Engineer: A tyrosine stands on a loop at this site, next to a helical surface rich in aromatic and small nonpolar side chains. The target is a bacterial HepT-like domain-containing protein, and the binder is a 72-residue minibinder.

Target sequence: MKPEPSQIAALSAMITRDLEAIHRLDAELTPLGMALNGVPAPGFRDVAAAGYVLHNIYTALENIFEQVSRTFENHVTDPVQWHRELLTKMFLEIPKIRPAVLPAELRGFLNDLRGFRHVFRHAYEFELDVEKLILLIHNWNKTRASLISALTRFRDNLLEQI

Starting binder: GKPKKMSPKQEKFIKQMISYLKENGDEEGQELADELEKLVDEFDEKINDPDFREKFDEIFMEVAKAIVKLVQ

Folding the sequences together gives this model.
Amino acid sequence: MKPEPSQIAALSAMITRDLEAIHRLDAELTPLGMALNGVPAPGFRDVAAAGYVLHNIYTALENIFEQVSRTFENHVTDPVQWHRELLTKMFLEIPKIRPAVLPAELRGFLNDLRGFRHVFRHAYEFELDVEKLILLIHNWNKTRASLISALTRFRDNLLEQI
Amino acid sequence: GKPKKMSPKQEKFIKQMISYLKENGDEEGQELADELEKLVDEFDEKINDPDFREKFDEIFMEVAKAIVKLVQ
Repeated sequence: MKPEPSQIAALSAMITRDLEAIHRLDAELTPLGMALNGVPAPGFRDVAAAGYVLHNIYTALENIFEQVSRTFENHVTDPVQWHRELLTKMFLEIPKIRPAVLPAELRGFLNDLRGFRHVFRHAYEFELDVEKLILLIHNWNKTRASLISALTRFRDNLLEQI
Repeated sequence: GKPKKMSPKQEKFIKQMISYLKENGDEEGQELADELEKLVDEFDEKINDPDFREKFDEIFMEVAKAIVKLVQ
């Protein structure tokens, strides 16, 4: 029913690796956010660079979510019942299998970040909204500690169980 | 459905990225800029081809990555 201790150890290592990547991306984003803040017509290269970095932050988060999903959902009784959108599953407990990964308070921001990643990657199809980008960076700065803490607590709780 | 055209604002943004890498990038960055420029030139003709869209996305992201290196 539950994942093997070696699978939990592997998942924990992957979460650690991706959190380290997120810390590096956050450090890259900080000066770009400062360069964009309070500027009436921000230059295209800061916009492009910030968009790329935000895209990669969500990609790193999504890698974590995929590894969590893969580790625990191979152990559910009815996998079709748990066939849901990946981010949504992180807010849900799987009874007797794993707790919720993320607190509900993070849902709004993470939906916004996921949506931005889609828009940025398809910039030829959608106009990039610079005001929305700047707001998203602000909200990242407000939210990142809570997000990182939630993922760290999830990882640490798993390691205590093995 | 019907072919999409890149809006003038989107085209300007992508062309600014291309020009920046041509002027400031190393050899790899200039090659990426040339490649993206070719894809922009082919855009109206090929955008409905899924393989073209995937290649465009890939090269756009590599160009954005190269710009991050230059801004840093």

How does the binder sit against it?

Analyst: The structures and binding effects here are all inferred by computation, and none is observed experimentally. The binder's first and third helices lie against the target's helical surface, which includes Phe44, Tyr52 and Phe120. Several binder side chains also gather around that loop tyrosine, the target's Tyr124.

Engineer: Take Gln10Leu/Glu58Pro. In the binder's first helix, Gln10 hydrogen-bonds to the backbone of target Ala123, Tyr124 and Phe126. Glu58, in the third helix, has no lasting contact with the target.

Analyst: Predicted affinity decreases, so the starting design remains the running best. Leu10 touches target Ala123 and Tyr124 but cannot replace the amide's hydrogen bonds. Pro58 makes no lasting contact and may strain its helix. Either substitution could be responsible.

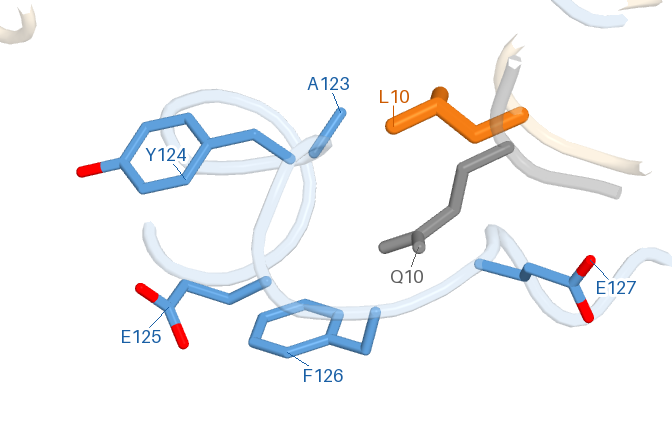
Gln10Leu beside target residues Ala123 to Glu127, with the old side chain gray, the new one orange and the target's residues blue. Dashes in these pictures mark polar contacts in a single prediction; a bond that most other predictions lack is treated as absent in the text.

Engineer: Lys65, in the third helix, rests against target Tyr52. What does Lys65Met do?

Analyst: This variant is predicted to bind worse. Methionine reaches the same tyrosine, so the contacts don't explain the loss. Perhaps lysine's charge suits the aromatic ring or the surrounding water better.

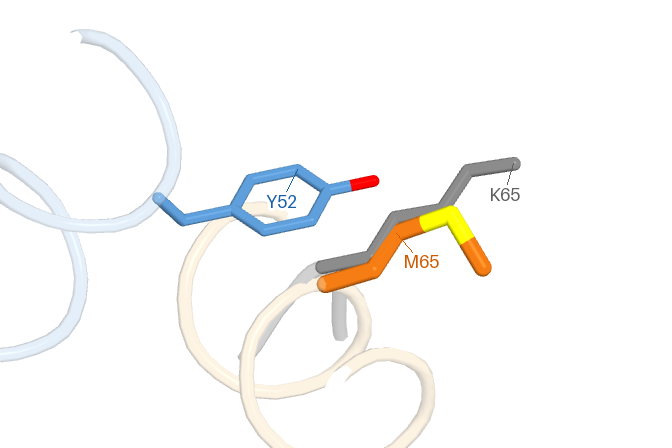
Lys65Met with target Tyr52.

Engineer: And Ile47Met? Ile47 sits in a binder loop, touching target Tyr124.

Analyst: Predicted affinity is essentially unchanged, and isoleucine stays. Met47 no longer holds against the tyrosine, and binder Gln10 loses its bond to that residue's backbone. Both contacts appear dispensable here.

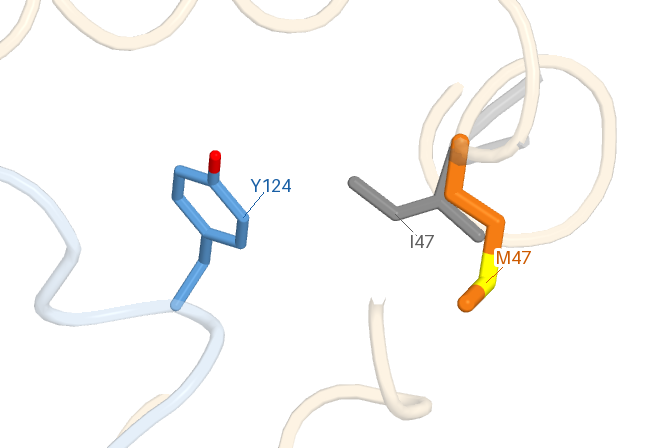
Ile47Met with target Tyr124.

Engineer: Val68 lies late in the third helix, against target Ala49 and Tyr52. How does Val68Leu fare?

Analyst: It is expected to enhance affinity greatly, and it becomes the running best. Leucine keeps both neighbours and extends to target Val53, probably filling nonpolar space that valine leaves open. Elsewhere, binder Asp57 gains hydrogen bonds to the backbone of target Ala123 and Tyr124.

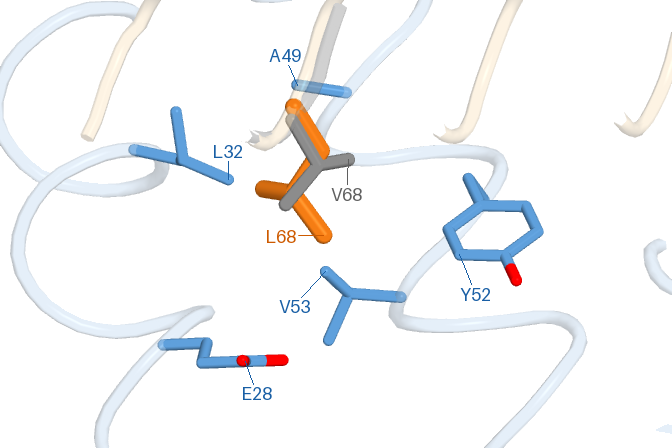
Val68Leu among target Glu28, Leu32, Ala49, Tyr52 and Val53.

Engineer: What about Tyr20Glu/Gln72Ile? Tyr20, in the first helix, lies against target Phe44 and Arg45 and hydrogen-bonds to the arginine. Gln72, at the binder's end, hydrogen-bonds to target Glu28.

Analyst: The pair scores below the running best. Glu20 keeps both neighbours and forms a salt bridge with Arg45, while Ile72 only grazes Glu28. Binder Asp57 also loses its new backbone bonds. The salt bridge apparently cannot offset the combined losses, though the two substitutions can't be judged separately.

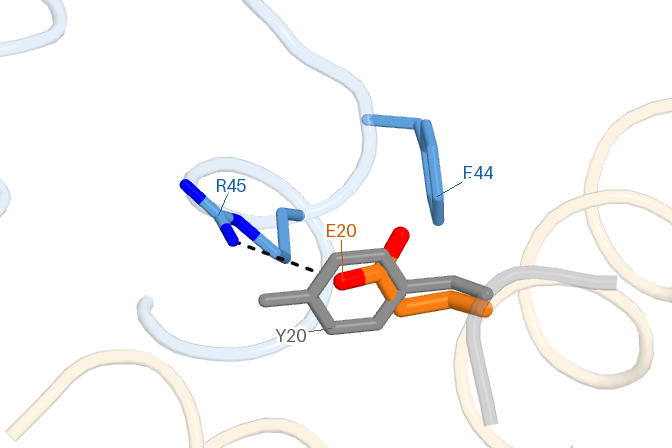
Tyr20Glu with target Phe44 and Arg45.

Engineer: In the second helix, Phe43 meets target Tyr124. What happens with Phe43Met?

Analyst: Predicted affinity increases, and Met43 joins Leu68 in the running best. Methionine still touches Tyr124, and now binder Met6 does too. Binder Lys9 gains a salt bridge with target Glu127, and binder Gln10 bonds to the backbone of target Leu128, although Asp57 gives up its bonds to the loop. A flexible side chain may let the first helix settle more closely against that loop.

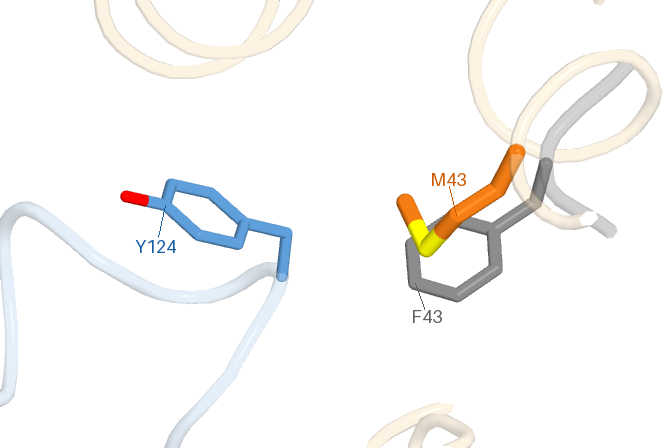
Phe43Met with target Tyr124.

Engineer: Phe13 projects from the first helix among target Phe44, Val47, Ala48 and Leu128. What is the effect of Phe13Tyr?

Analyst: It is expected to reduce affinity, so phenylalanine stays. Tyrosine keeps those neighbours and adds a hydrogen bond to the backbone of Ala48. Burying a hydroxyl in this nonpolar pocket probably costs more than the bond repays.

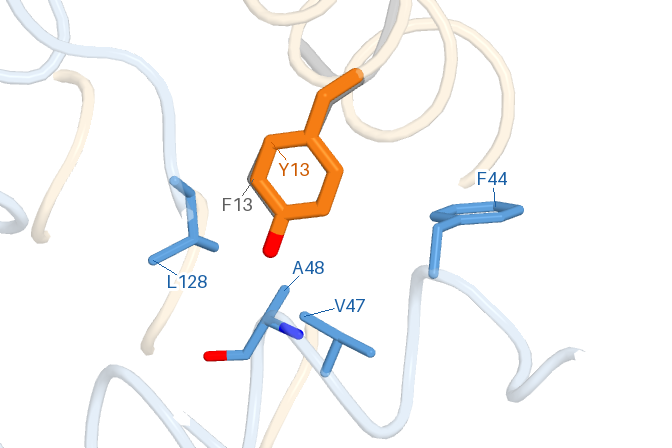
Phe13Tyr among target Phe44, Val47, Ala48 and Leu128.

Engineer: And Phe60Met? Phe60, in the third helix, presses against target Phe120 and Ala123.

Analyst: Predicted affinity decreases sharply. Methionine touches the same residues, but its surroundings rearrange: binder Met17 leaves target Ala48 for Phe44 and Phe120, binder Phe56 loses target Ala123, and the Lys9 salt bridge disappears. The broad, rigid ring probably both covers the target and braces neighbouring binder side chains.

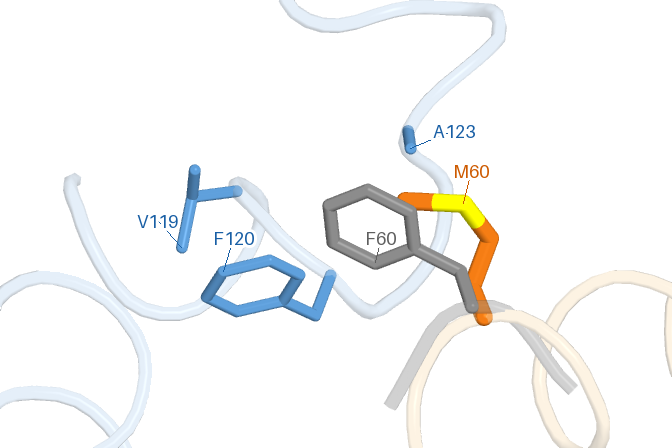
Phe60Met with target Val119, Phe120 and Ala123.

Engineer: Asp57Ser/Val71Leu alters two places along the third helix. Asp57 currently touches target Arg121 and Tyr124, and Val71 touches target Arg45.

Analyst: Together they score above the running best, and both are carried forward. Ser57 stays against Arg121 and hydrogen-bonds to its backbone, while Leu71 remains on Arg45. A small hydroxyl may fit that backbone better, or leucine may cover more of the arginine's aliphatic stem. Neither can be credited alone.

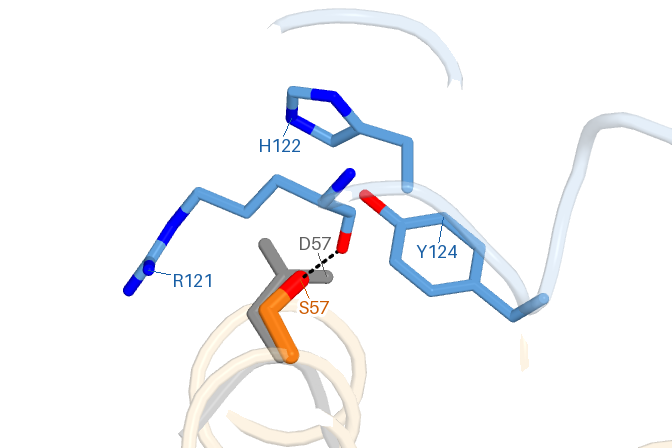
Asp57Ser with target Arg121, His122 and Tyr124.

Engineer: Arg53, early in the third helix, lies alongside target Tyr124. Does Arg53Lys make a difference?

Analyst: Hardly any is predicted, and arginine is retained. Lysine makes the same contact, suggesting that either long, positive side chain serves here.

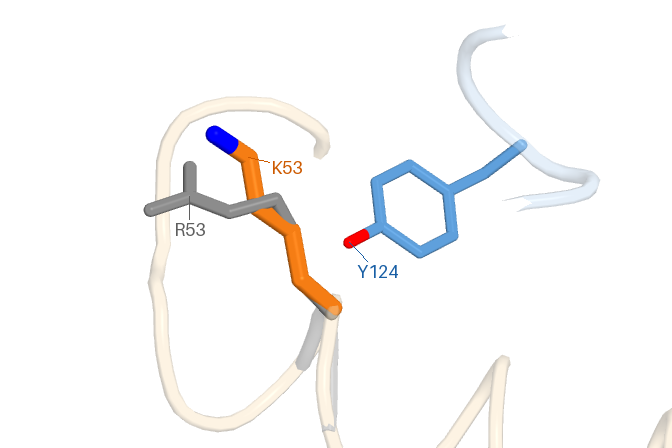
Arg53Lys with target Tyr124.

Engineer: What about Lys9His, in the first helix? Lys9 now rests against target Glu127.

Analyst: The variant scores level with the running best and is not adopted. Histidine also meets Glu127, while binder Met61 slips off target Arg121. A full positive charge seems unnecessary at position 9.

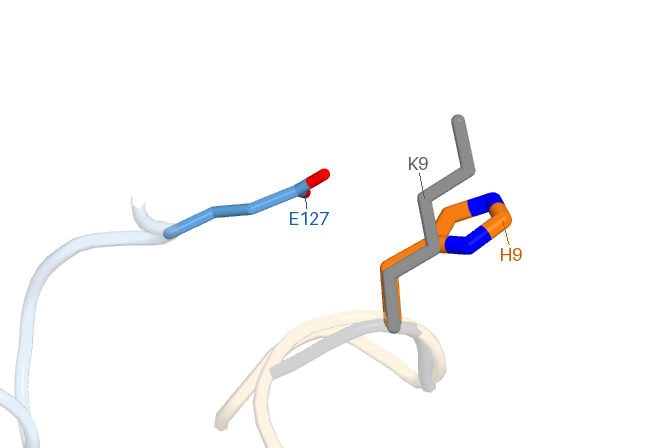
Lys9His with target Glu127.

Engineer: Consider Met61Trp/Leu71Arg. Met61, midway along the third helix, nestles among target Tyr52, His55, Phe120 and Arg121, while Leu71 covers target Arg45.

Analyst: This combination is predicted to bind worse. Trp61 reaches target Gly51, Phe116 and Leu128, and Arg71 leaves Arg45 to touch target Leu32 and form a salt bridge with target Asp46. The binder moves on the surface, and its Met6, Lys9 and Gln10 each lose a contact with the target loop. The bulky indole may force that movement, but the arginine could contribute too.

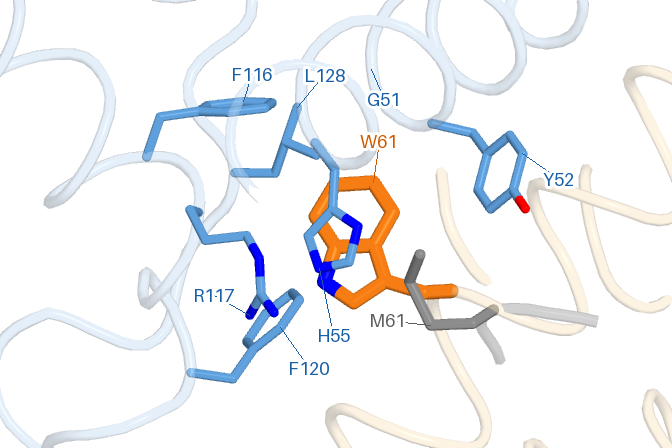
Met61Trp among target Gly51, Tyr52, His55, Phe116, Arg117, Phe120 and Leu128.

Engineer: And Leu71Ile, at that same contact with target Arg45?

Analyst: Predicted affinity holds steady, so leucine stays. Isoleucine also lies against the arginine, and the position appears indifferent to where this nonpolar side chain branches.

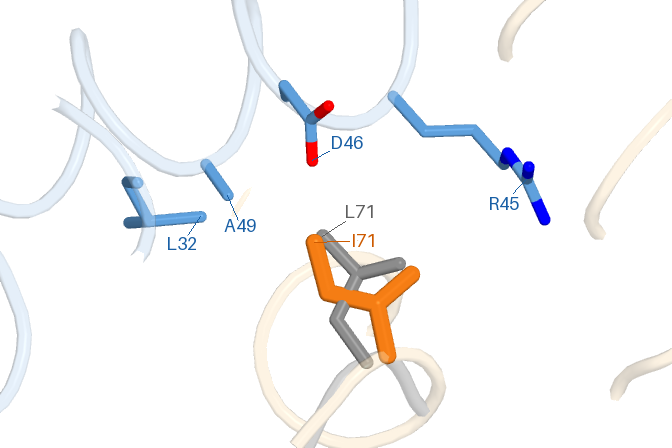
Leu71Ile with target Leu32, Arg45, Asp46 and Ala49.

Engineer: Glu58Arg reverses a charge in the third helix, where Glu58 just brushes target Arg121.

Analyst: The variant is predicted to bind about as well as the running best, which stands. Arg58 is equally marginal to the interface, probably too exposed to water for its charge to matter much.

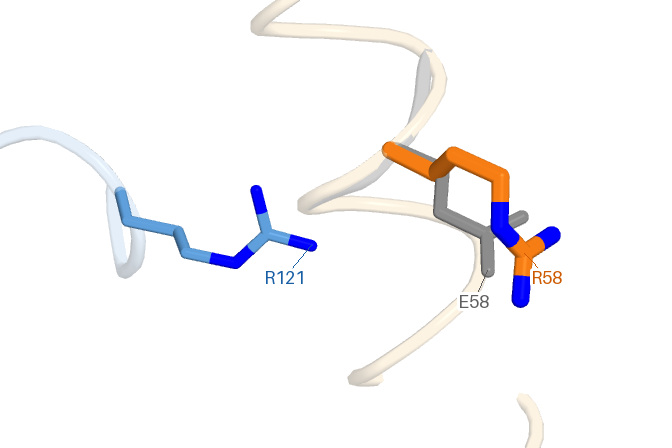
Glu58Arg with target Arg121.

Engineer: How does Phe13Val/Tyr20Thr do? These first-helix rings both touch target Phe44, with Phe13 also reaching Val47, Ala48 and Leu128, and Tyr20 bonding to Arg45.

Analyst: Predicted affinity decreases. Val13 retains only Phe44, and Thr20 touches only Arg45, without the hydrogen bond. The shorter side chains probably leave this patch poorly covered, though their shares of the loss are unknown.

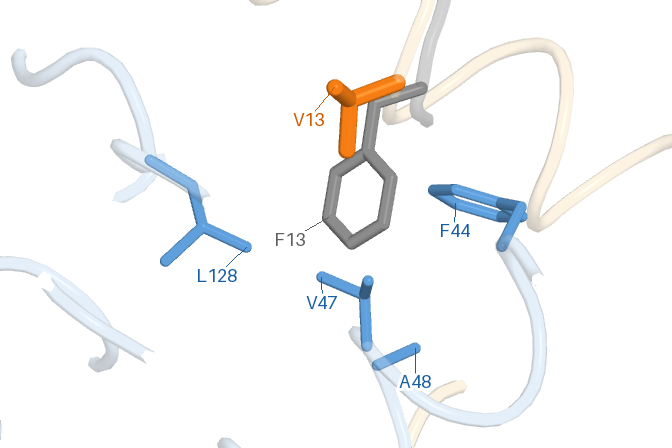
Phe13Val with target Phe44, Val47, Ala48 and Leu128.

Engineer: What does Met61Leu do, in the pocket formed by target Tyr52, His55, Phe120 and Arg121?

Analyst: No appreciable change in affinity is expected, and methionine remains. Leucine preserves all those contacts, so a medium-sized nonpolar side chain seems sufficient, with or without sulfur.

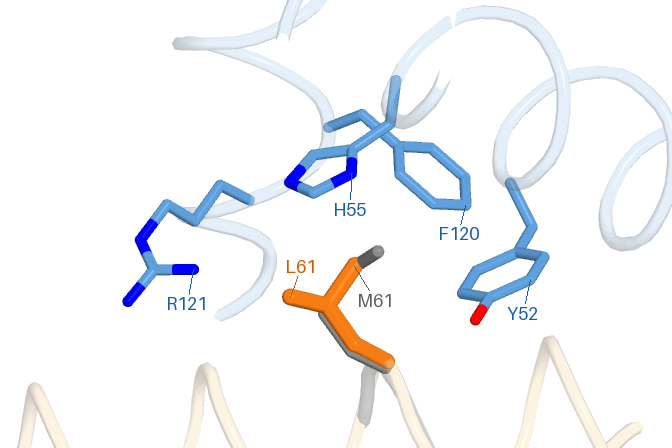
Met61Leu among target Tyr52, His55, Phe120 and Arg121.

Engineer: Now Ala64Phe/Leu71Asp, both in the third helix. Ala64 faces target Tyr52 and Phe120, and Leu71 lies over target Arg45.

Analyst: The variant scores far below the running best. Its position on the target is too uncertain for new contacts to be described. A phenyl ring may not fit where alanine sits so close to the target's aromatics, and aspartate removes a nonpolar contact, but both explanations are tentative.

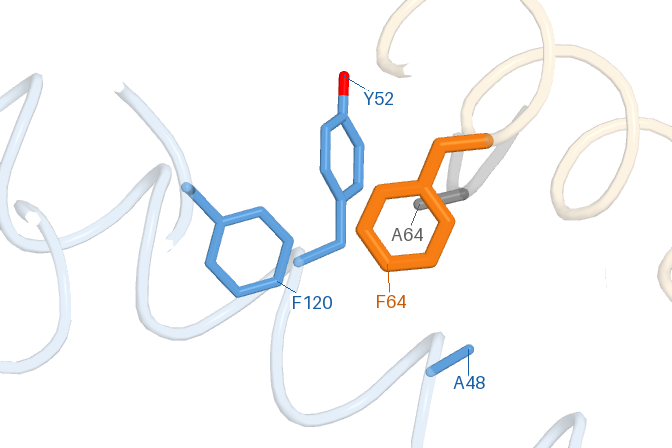
Ala64Phe with target Ala48, Tyr52 and Phe120.

Engineer: Gln16 touches target Phe44 from the middle of the first helix. What comes of Gln16Pro?

Analyst: The substitution is expected to reduce affinity. Proline still touches Phe44, but binder Met6 loses target Tyr124, and binder Gln10 trades its bonds to the backbone of target Phe126 and Leu128 for one to Tyr124. Proline lacks the backbone hydrogen that a helix needs, so it may distort this one and displace its beginning.

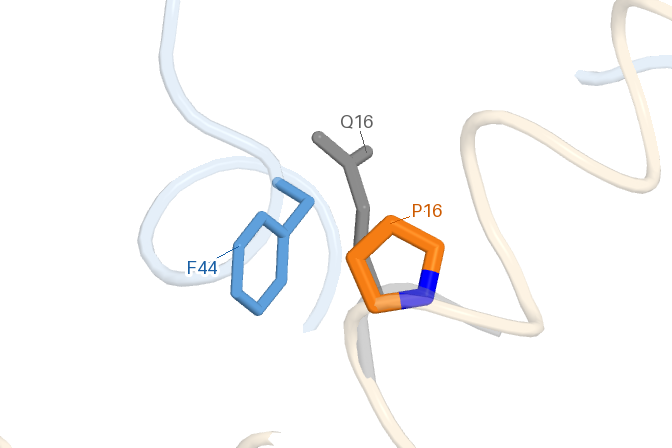
Gln16Pro with target Phe44.

Engineer: And Gln10Trp/Phe56Val? Gln10 bonds to the backbone of target Ala123, Phe126 and Leu128, while Phe56, in the third helix, lies against target Ala123 and Tyr124.

Analyst: It is predicted to bind worse, and neither substitution is kept. Trp10 touches Ala123 and Tyr124 without glutamine's hydrogen bonds, and Val56 reaches only Tyr124. Binder Ser7 gains a backbone bond to that tyrosine, but binder Met6 and Ile47 lose hold of it. As with Leu10, losing the amide is a plausible cause, though each came with a second substitution.

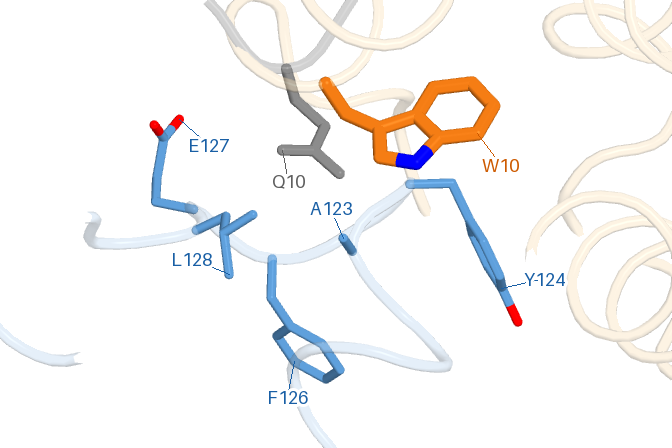
Gln10Trp with target Ala123, Tyr124, Phe126, Glu127 and Leu128.

Engineer: Which design is best overall?

Analyst: The one carrying Phe43Met/Asp57Ser/Val68Leu/Val71Leu. It is predicted to bind far better than the starting design, and its interface is modelled with confidence.

Final binder: GKPKKMSPKQEKFIKQMISYLKENGDEEGQELADELEKLVDEMDEKINDPDFREKFSEIFMEVAKAILKLLQ

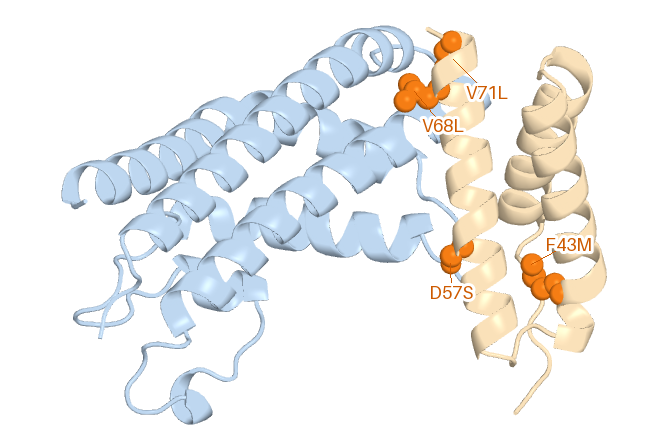
The whole final complex, with the target pale blue, the binder pale orange and the side chains that differ from the start as orange spheres.

Engineer: So what does this target want from a binder?

Analyst: The predictions favor close nonpolar packing on its helical surface. That means phenylalanine at binder position 60, against target Phe120 and Ala123, and at 13, in the pocket beside target Phe44. Leucine at 68 reaches target Val53, and methionine or leucine serves at 61. Leucine or isoleucine at 71 covers target Arg45, and lysine is preferred to methionine at 65. Alanine at 64 and tyrosine at 20 look worth keeping, though the evidence comes only from paired substitutions.

Around the target's Tyr124 loop, the predictions favor methionine over phenylalanine at binder position 43. With less certainty, they support polar groups that meet the target's backbone: glutamine at 10 and serine at 57. Positions 9, 47, 53 and 58 tolerate the single substitutions tried.

They argue against proline within the helices, a hydroxyl on the ring at 13 and smaller replacements for the aromatics at 13 and 60, and probably against large rings at 61 or 64. A new hydrogen bond or salt bridge is not enough on its own, since several variants gain one and still lose predicted affinity.